Editing an antibody against a Streptomyces carrier protein

The target was a carrier domain-containing protein from Streptomyces, possibly a single domain of it. The site was an acidic surface of helices and their connecting loops.

Target sequence: MLPAEREARVREIICRVLELDDSELTLDGRFGDDYGADSLNAIEILIDIETDLGVEIDRGVVERMVDLRSILEILEAATAR

Starting antibody Fv: VH: QVQLVQSGAEVKKPGSSVKVSCKASGYTSSYSTFHWVRQAPGQGLEWIGYIRPYSGETEYNQKFKDKATITADESTNTAYMELSSLRSEDTAVYYCARSRRMRLYWGQGTLVTVSS VL: DIQMTQSPSTLSASVGDRVTITCSASSSVASVHWYQQKPGKAPKLLIYTTDKLESGVPARFSGSGSGTEFTLTISSLQPDDFATYYCHQRLKFTPTFGQGTKVEVK

Predicted starting complex, target first:
């Protein structure tokens, strides 16, 4: 899967869960502070990413999934093999 | 800026039905959820249900599942709620609200009066 | 379904008072939202996701809490603040409102 395709799928998931327009979502926009996400939203995003991309993400990284950039970095590290 | 404009007040007889509309204007997302909330005279806010226009998914408060039917037309950014078998107890202001960025933004309300 | 219970139901206060309204959930919720409603008007968002202030809302409003207990505080009540306040929880199955707290002139 190309990195750009992976990002597009992640963007769709985040926008759907947080009820955002695509134009509102930026790399460094903070899910909690800027978009109003709570801990259940973060878990839902994680689960939907795992399901859509067919990956396993350590639940211990949930606290680091604070913006789109951090999610993409986690996914890049998980697929770098 | 998003604004929600609801249809005008209605006076109905018991046993009839009513359909209230709620049009969102301004920029809107298909991922926004439309909610309907009731407020009877002198009472608090009571959630009726929602629709997610992008999927058509609806969810209802169990109290209202046989009373209310929520629909949406994504092409016109309009949500609808039909109330059936109206009774005097259904007299209330009915609000639509739109969820965006995890928070609710409200329409002006529609008064539905049910009287014989 | 999660029941949201506000305390007190009615609060008499004077301008300048510190006002505290409590919202208790029947089981743990991730966050609550607070709305203000004046007679004949639609509810207006004040606080979202427990402690975040909506744009244009005066800084005298604040929110806090977690789990089952949440609080709205008005640090110094103003004449514009006499209204009814609702807490609201938003789970993906059944959103619910508290019964409301009316803040009225002492």
């Amino acid at each position: 899967m190309l990195p750009a395709e992976r990002e597009a799928r992640v963007r769709e998931i985040i926008c759907r869960v947080l009820e955002l327009d695509d134009s509102e979502l930026t790399l460094d926009g903070r899910f909690g502070d800027d978009y109003g996400a709570d801990s259940l939203n973060a878990i839902e995003i994680l689960i939907d990413i795992e399901t859509d991309l067919g990956v396993e993400i350590d639940r211990g990284v949930v606290e680091r999934m604070v913006d789109l950039r951090s999610i993409l970095e986690i996914l890049e590290a998980a697929t770098a093999r | 800026q998003v604004q929600l404009v609801q249809s005008g007040a209605e006076v109905k007889k018991p046993g009839s039905s009513v359909k209230v509309s709620c049009k969102a204007s301004g920029y809107t997302s298909s991922y926004s959820t439309f909610h309907w909330v009731r407020q009877a005279p002198g009472q608090g806010l009571e959630w009726i249900g929602y629709i997610r226009p992008y999927s058509g998914e609806t969810e209802y408060n169990q109290k209202f599942k046989d009373k209310a039917t929520i629909t949406a037309d994504e092409s016109t950014n309009t949500a609808y709620m039909e109330l059936s078998s109206l009774r005097s107890e259904d007299t209330a202001v009915y609000y639509c609200a739109r969820s965006r960025r995890m928070r609710l933004y409200w329409g002006q309300g529609t008064l539905v009066t049910v009287s014989s | 379904d999660i029941q949201m219970t506000q305390s007190p139901s009615t609060l008499s206060a004077s301008v300048g008072d510190r006002v505290t309204i409590t919202c208790s959930a029947s089981s743990s919720v991730a966050s609550v939202h607070w709305y203000q409603q004046k007679p004949g008007k639609a509810p207006k968002l004040l606080i979202y996701t427990t402690d975040k202030l909506e744009s244009g809302v005066p800084a005298r409003f604040s929110g806090s809490g977690s789990g089952t207990e949440f609080t709205l505080t008005i640090s110094s009540l103003q004449p514009d603040d006499f209204a009814t306040y609702y807490c609201h929880q938003r789970l993906k199955f059944t959103p619910t409102f508290g019964q409301g707290t009316k803040v009225e002139v002492k």

Every structure and binding outcome here was computed, and none was measured. Antibody residues are marked VH or VL and numbered sequentially along each chain; unmarked residues belong to the target. Each mutant was made from, and compared with, the best design so far, called the template.

The first mutant combined VH S29W, VH Y54A, VL T49F and VL K92H. VH S29 had hydrogen-bonded to L20 and D21, VH Y54 lay against R16, VL T49 bonded to the G36 backbone, and VL K92 grazed E44. It scored far below the template, with no reliable placement. Large rings may have fitted poorly where small hydroxyl side chains met the backbone.

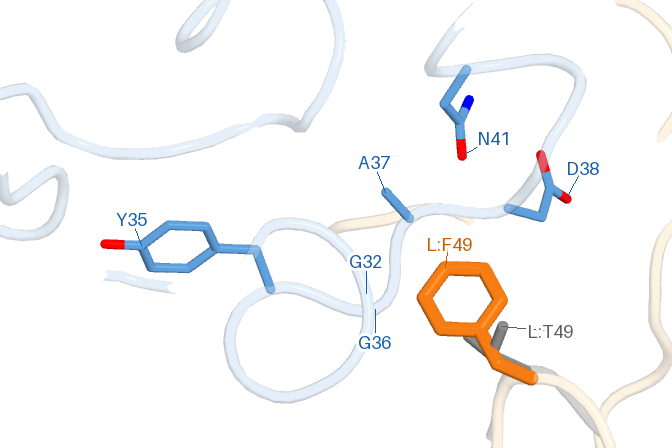
VL T49F near G36 and D38, with the old side chain gray, the new one orange and target residues blue. Throughout, dashed lines are the polar contacts of just the one model drawn; only those that persist from model to model count as bonds in the text.

Next came VH M102R, replacing a methionine that rested on L18 and G36, and VL D51S, at a position with no steady contact. Predicted affinity was lower. The arginine touched L18 and hydrogen-bonded to V17, E19 and N41, while VL S51 stayed clear and VL K52 lost its contact with G32. Burying a charge without a salt bridge may have cost more than the new bonds repaid.

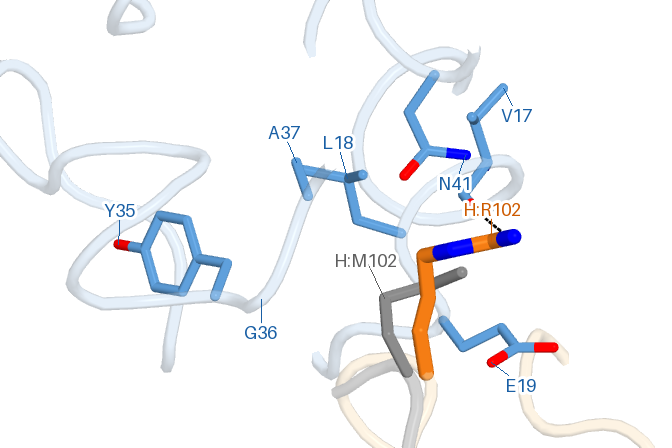
VH M102R beside V17, L18, E19 and N41.

VH R100Y, VH M102F, VL T49H and VL K92F put rings in place of salt bridges to D21 and E24, packing against L18, a bond to G36 and a glancing contact with E44, respectively. The mutant came out far behind and had no dependable pose. Crowding around G36 was one possible cause.

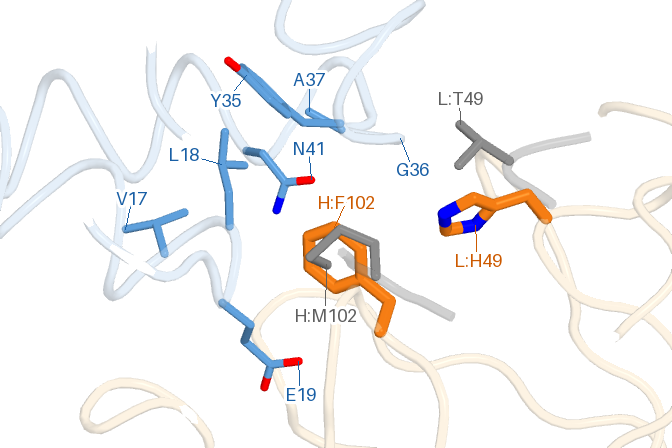
VH M102F and VL T49H around L18, Y35 and G36.

VH Y31L and VH R101F changed two well-connected residues. The tyrosine had covered E12, C15 and R16, while the arginine paired with E24 and contacted E19, L20 and D34. The pair was predicted to be very harmful, leaving the complex uncertain. Neither hydrophobic replacement could supply the old side-chain hydrogen bonds, which probably mattered.

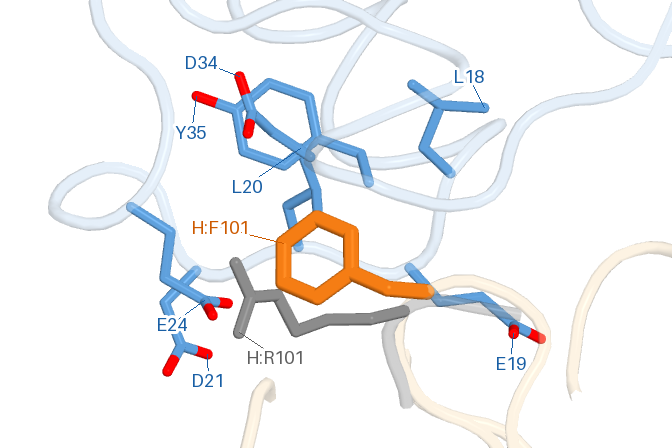
VH R101F near E19, E24 and D34.

Another mutant paired VH Y27H, at a residue that brushed D21, with VH R100Y, at the arginine bridging D21 and E24. It scored about level with the template, which was retained. The histidine still brushed D21, and the new tyrosine lay against E24 and hydrogen-bonded to it, apparently making up for the lost charge.

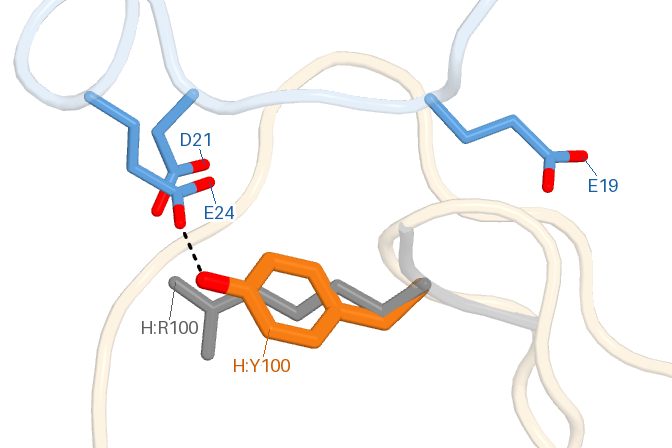
VH R100Y beside D21 and E24.

VH T33R, VH R101N, VL K52R and VL K92R were then tried together. VH T33 had hydrogen-bonded to E19, VH R101 reached E19, L20, E24 and D34, and the lysines touched G32 and, faintly, E44. This mutant came out ahead in the prediction and became the template.

VH R33 formed a salt bridge with E19, while VL R52 formed one with D33 and bonded to the backbone there. VH N101 hydrogen-bonded to L18, E19, G36 and N41, and VL R92 leaned on E44. Nearby, VH M102 traded its packing for a backbone bond to E19, and VL R90 let go of that glutamate. Better charge pairing and a short amide suited to the backbone were plausible reasons, though the edits were not separated here.

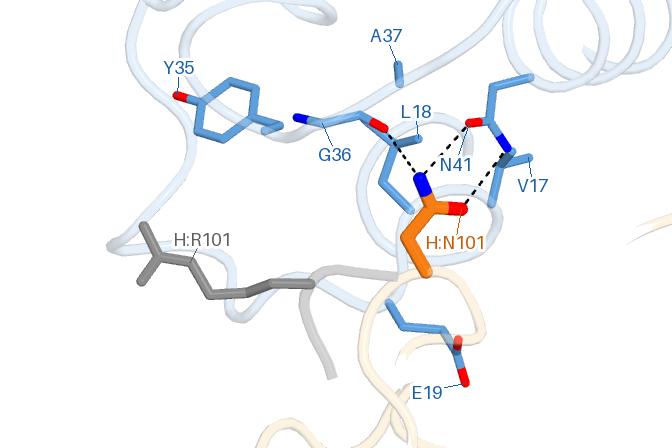
VH R101N among L18, E19, G36 and N41.

VH R100N and VH R103M removed two arginines, one paired with E24 and the other scarcely reaching Y35. Predicted affinity was much lower, and no convincing pose emerged. Losing two positive charges probably weakened attraction to the acidic site.

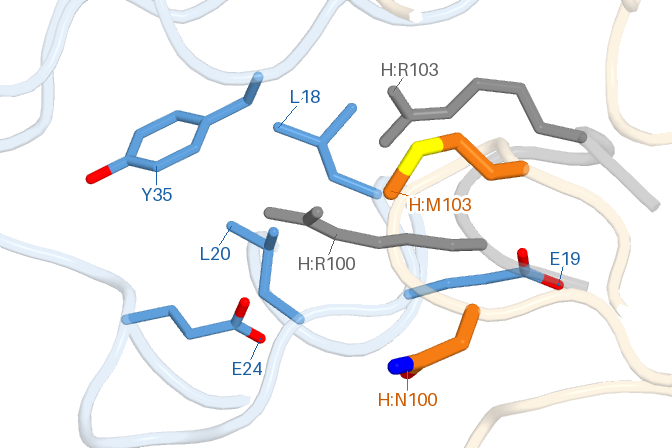
VH R100N and VH R103M near E24 and Y35.

The next mutant carried VH Y27F, VH S29G, VH N101S and VL A30L. In the template, VH Y27 and VH S29 both bonded to D21, VH N101 linked L18 with G36 and N41, and VL A30 sat against D38 and L40. It scored far below the template and could not be placed reliably, perhaps because several hydrogen-bonding groups disappeared at once.

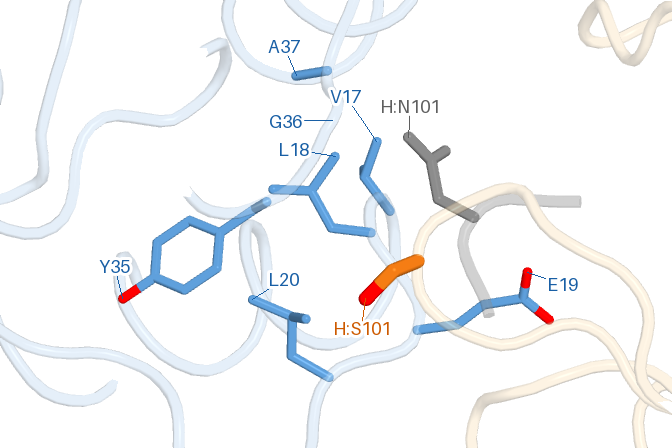
VH N101S beside L18, E19 and G36.

VH S55N and VL L91N lay at the margins: the serine had no lasting contact, and the leucine only skimmed L40. Together they were predicted to be helpful, and both entered the template. VH N55 remained out of contact, VL N91 still skimmed L40, and VH Y31 lost a contact with E19, so the contacts did not explain the gain.

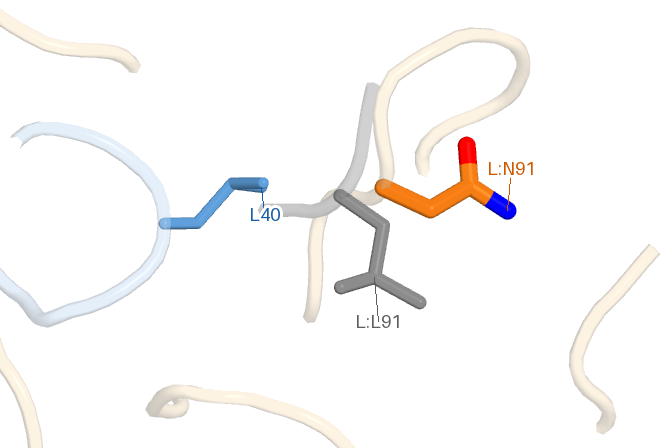
VL L91N next to L40.

VH S32R and VH S99D replaced serines near E19, the first grazing it and the second hydrogen-bonded to it. The mutant fell far behind in the prediction, without a trustworthy pose. Repulsion between the new aspartate and E19 was a likely contributor.

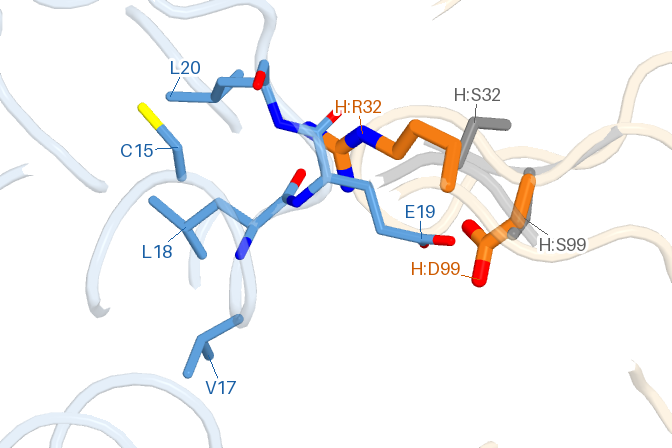
VH S32R and VH S99D around L18, E19 and L20.

VH Y31V, VH R33Y, VH Y54N and VL R90L followed. VH Y31 had rested on C15 and R16, VH R33 paired with E19, VH Y54 brushed E12 and R16, and VL R90 by now bridged D38 and E44. Predicted affinity was far lower, with no clear binding arrangement. The loss of salt bridges from both chains may have been responsible.

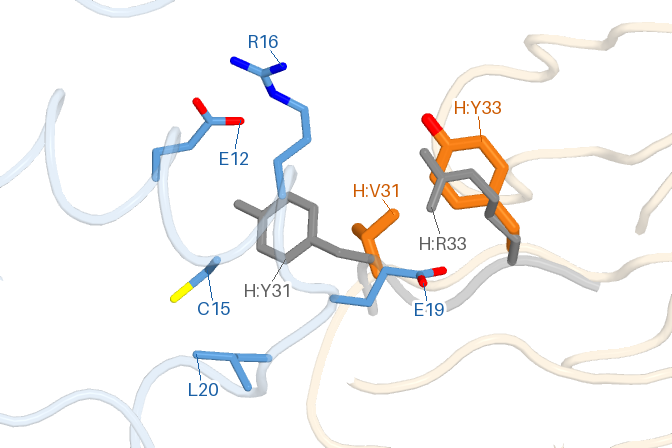
VH Y31V and VH R33Y near C15, R16 and E19.

VH S29F, VH Y31W, VH S32R and VH N101S altered, in order, contacts with L20 and D21, packing on C15 and R16, a light touch on E19, and the bonds spanning L18 to N41. The set was predicted to be very harmful. VH R32 gained salt bridges to D21 and E24, and VH W31 still covered the helix, but VH F29 made no steady contact and VH S101 missed G36 and N41. VL packing on D38 also loosened. The new charge pairs apparently could not offset these losses.

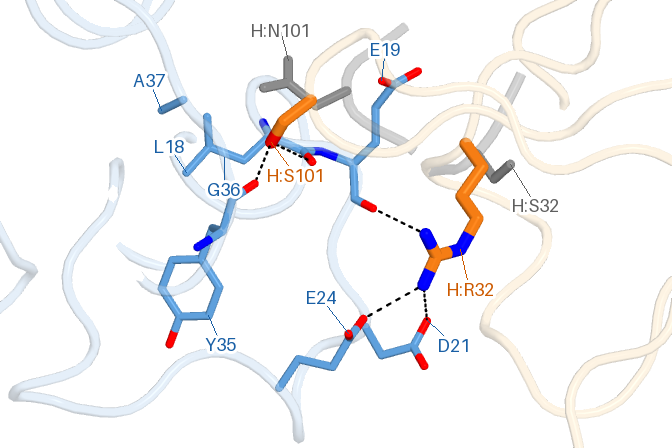
VH N101S and VH S32R with L18, E19, D21, E24 and Y35.

VH R33T, VH N101R and VL R52K restored starting residues at positions contacting E19, L18 and D33, while VH R100D reversed the charge facing E24. The mutant scored far below the template. The antibody adopted a different pose, in which none of the four residues held a steady contact. A less positive surface plausibly no longer suited the acidic site.

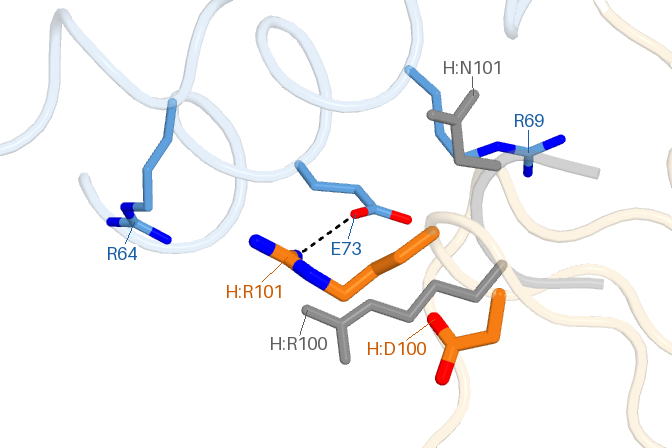
VH N101R and VH R100D with target residues R64, R69 and E73.

Then came VH S29N, VH Y31L, VL Y48W and VL R52K. The old VH residues had contacted L20, D21, C15 and R16; VL Y48 lay on G36, and VL R52 held G32 and D33. Predicted affinity dropped sharply, and the placement was uncertain. Changed side-chain shapes may have disturbed both sides of the interface.

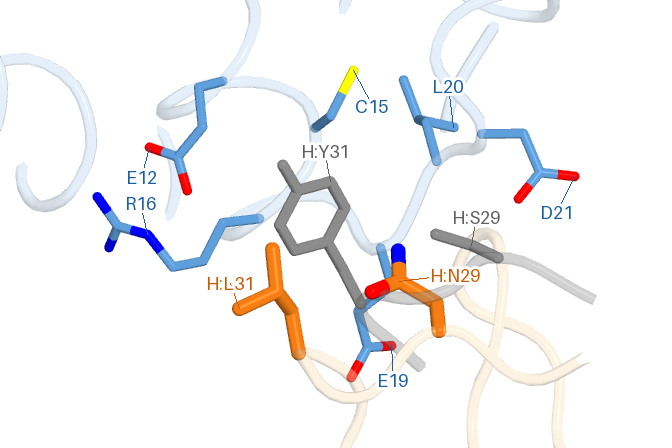
VH Y31L and VH S29N near C15, R16, L20 and D21.

VH R33T and VL R52K were also tried as a pair, replacing the arginines that engaged E19 and D33. This mutant came out far behind. The threonine kept a hydrogen bond to E19, which VL R90 also picked up, but the lysine only grazed G32, D33 and G36. At least one of the arginines therefore seemed important, probably for its reach and its ability to combine charge with several hydrogen bonds.

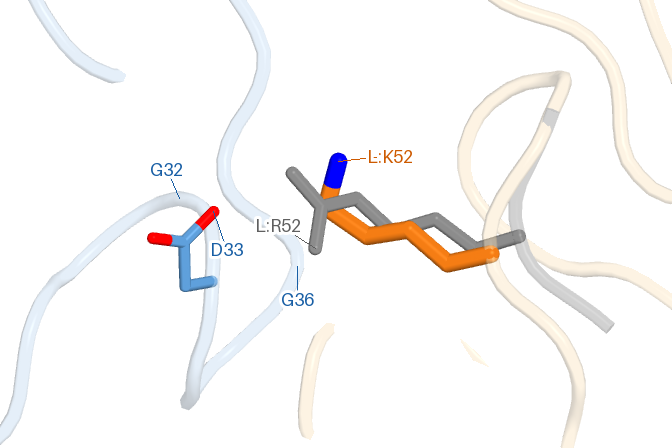
VL R52K beside G32, D33 and G36.

VH S29G, VH S32G, VH R100A and VL Y48F trimmed side chains that had met D21, E19, E24 and G36, respectively. The mutant scored far below the template and gave no credible pose. Lost polar contacts and a loop made more flexible by two glycines could both have contributed.

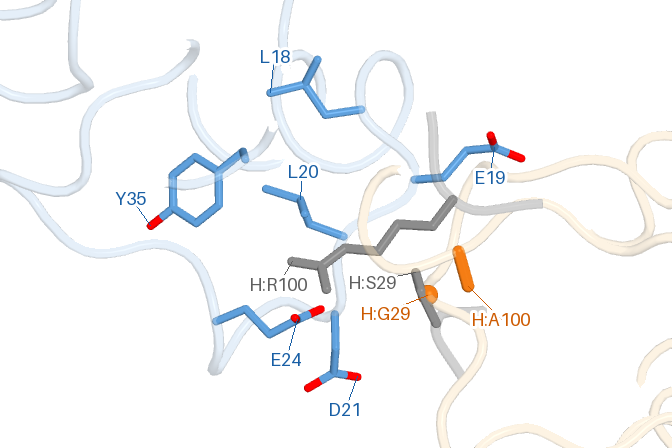
VH S29G and VH R100A near L20, D21 and E24.

The best design carried VH T33R, VH S55N, VH R101N, VL K52R, VL L91N and VL K92R. It scored far above the start, with a confidently predicted interface.

Final design: VH: QVQLVQSGAEVKKPGSSVKVSCKASGYTSSYSRFHWVRQAPGQGLEWIGYIRPYNGETEYNQKFKDKATITADESTNTAYMELSSLRSEDTAVYYCARSRNMRLYWGQGTLVTVSS VL: DIQMTQSPSTLSASVGDRVTITCSASSSVASVHWYQQKPGKAPKLLIYTTDRLESGVPARFSGSGSGTEFTLTISSLQPDDFATYYCHQRNRFTPTFGQGTKVEVK

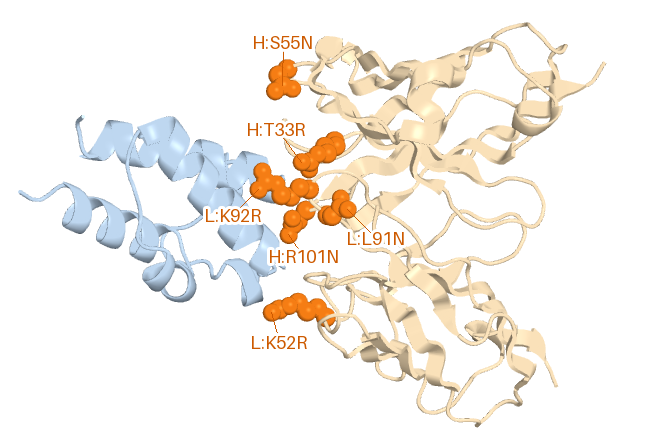
The final complex, with the target pale blue, the antibody pale orange and side chains that differ from the start as orange spheres.

The predictions favored arginines placed against the target's acids: VH R33 at E19, VL R52 at D33, VL R90 at D38 and E44, and VH R100 at E24, where a hydrogen-bonding tyrosine was also tolerated in one mutant. They favored small polar residues along the exposed backbone, namely VH S29, VH N101 and VL T49, with VH Y31 covering C15 and R16 and VL Y48 lying on G36.

Because edits came in groups, these preferences remained inferences. The predictions disfavored combinations that added acids near E19 or E24, replaced VH S29, put rings at VL T49, or removed the arginines facing E19 and D33. Extra positive charge was not enough, as the mutants carrying VH R32 or VH R102 showed: it appeared to help when it met an acid and the surrounding hydrogen bonds were preserved.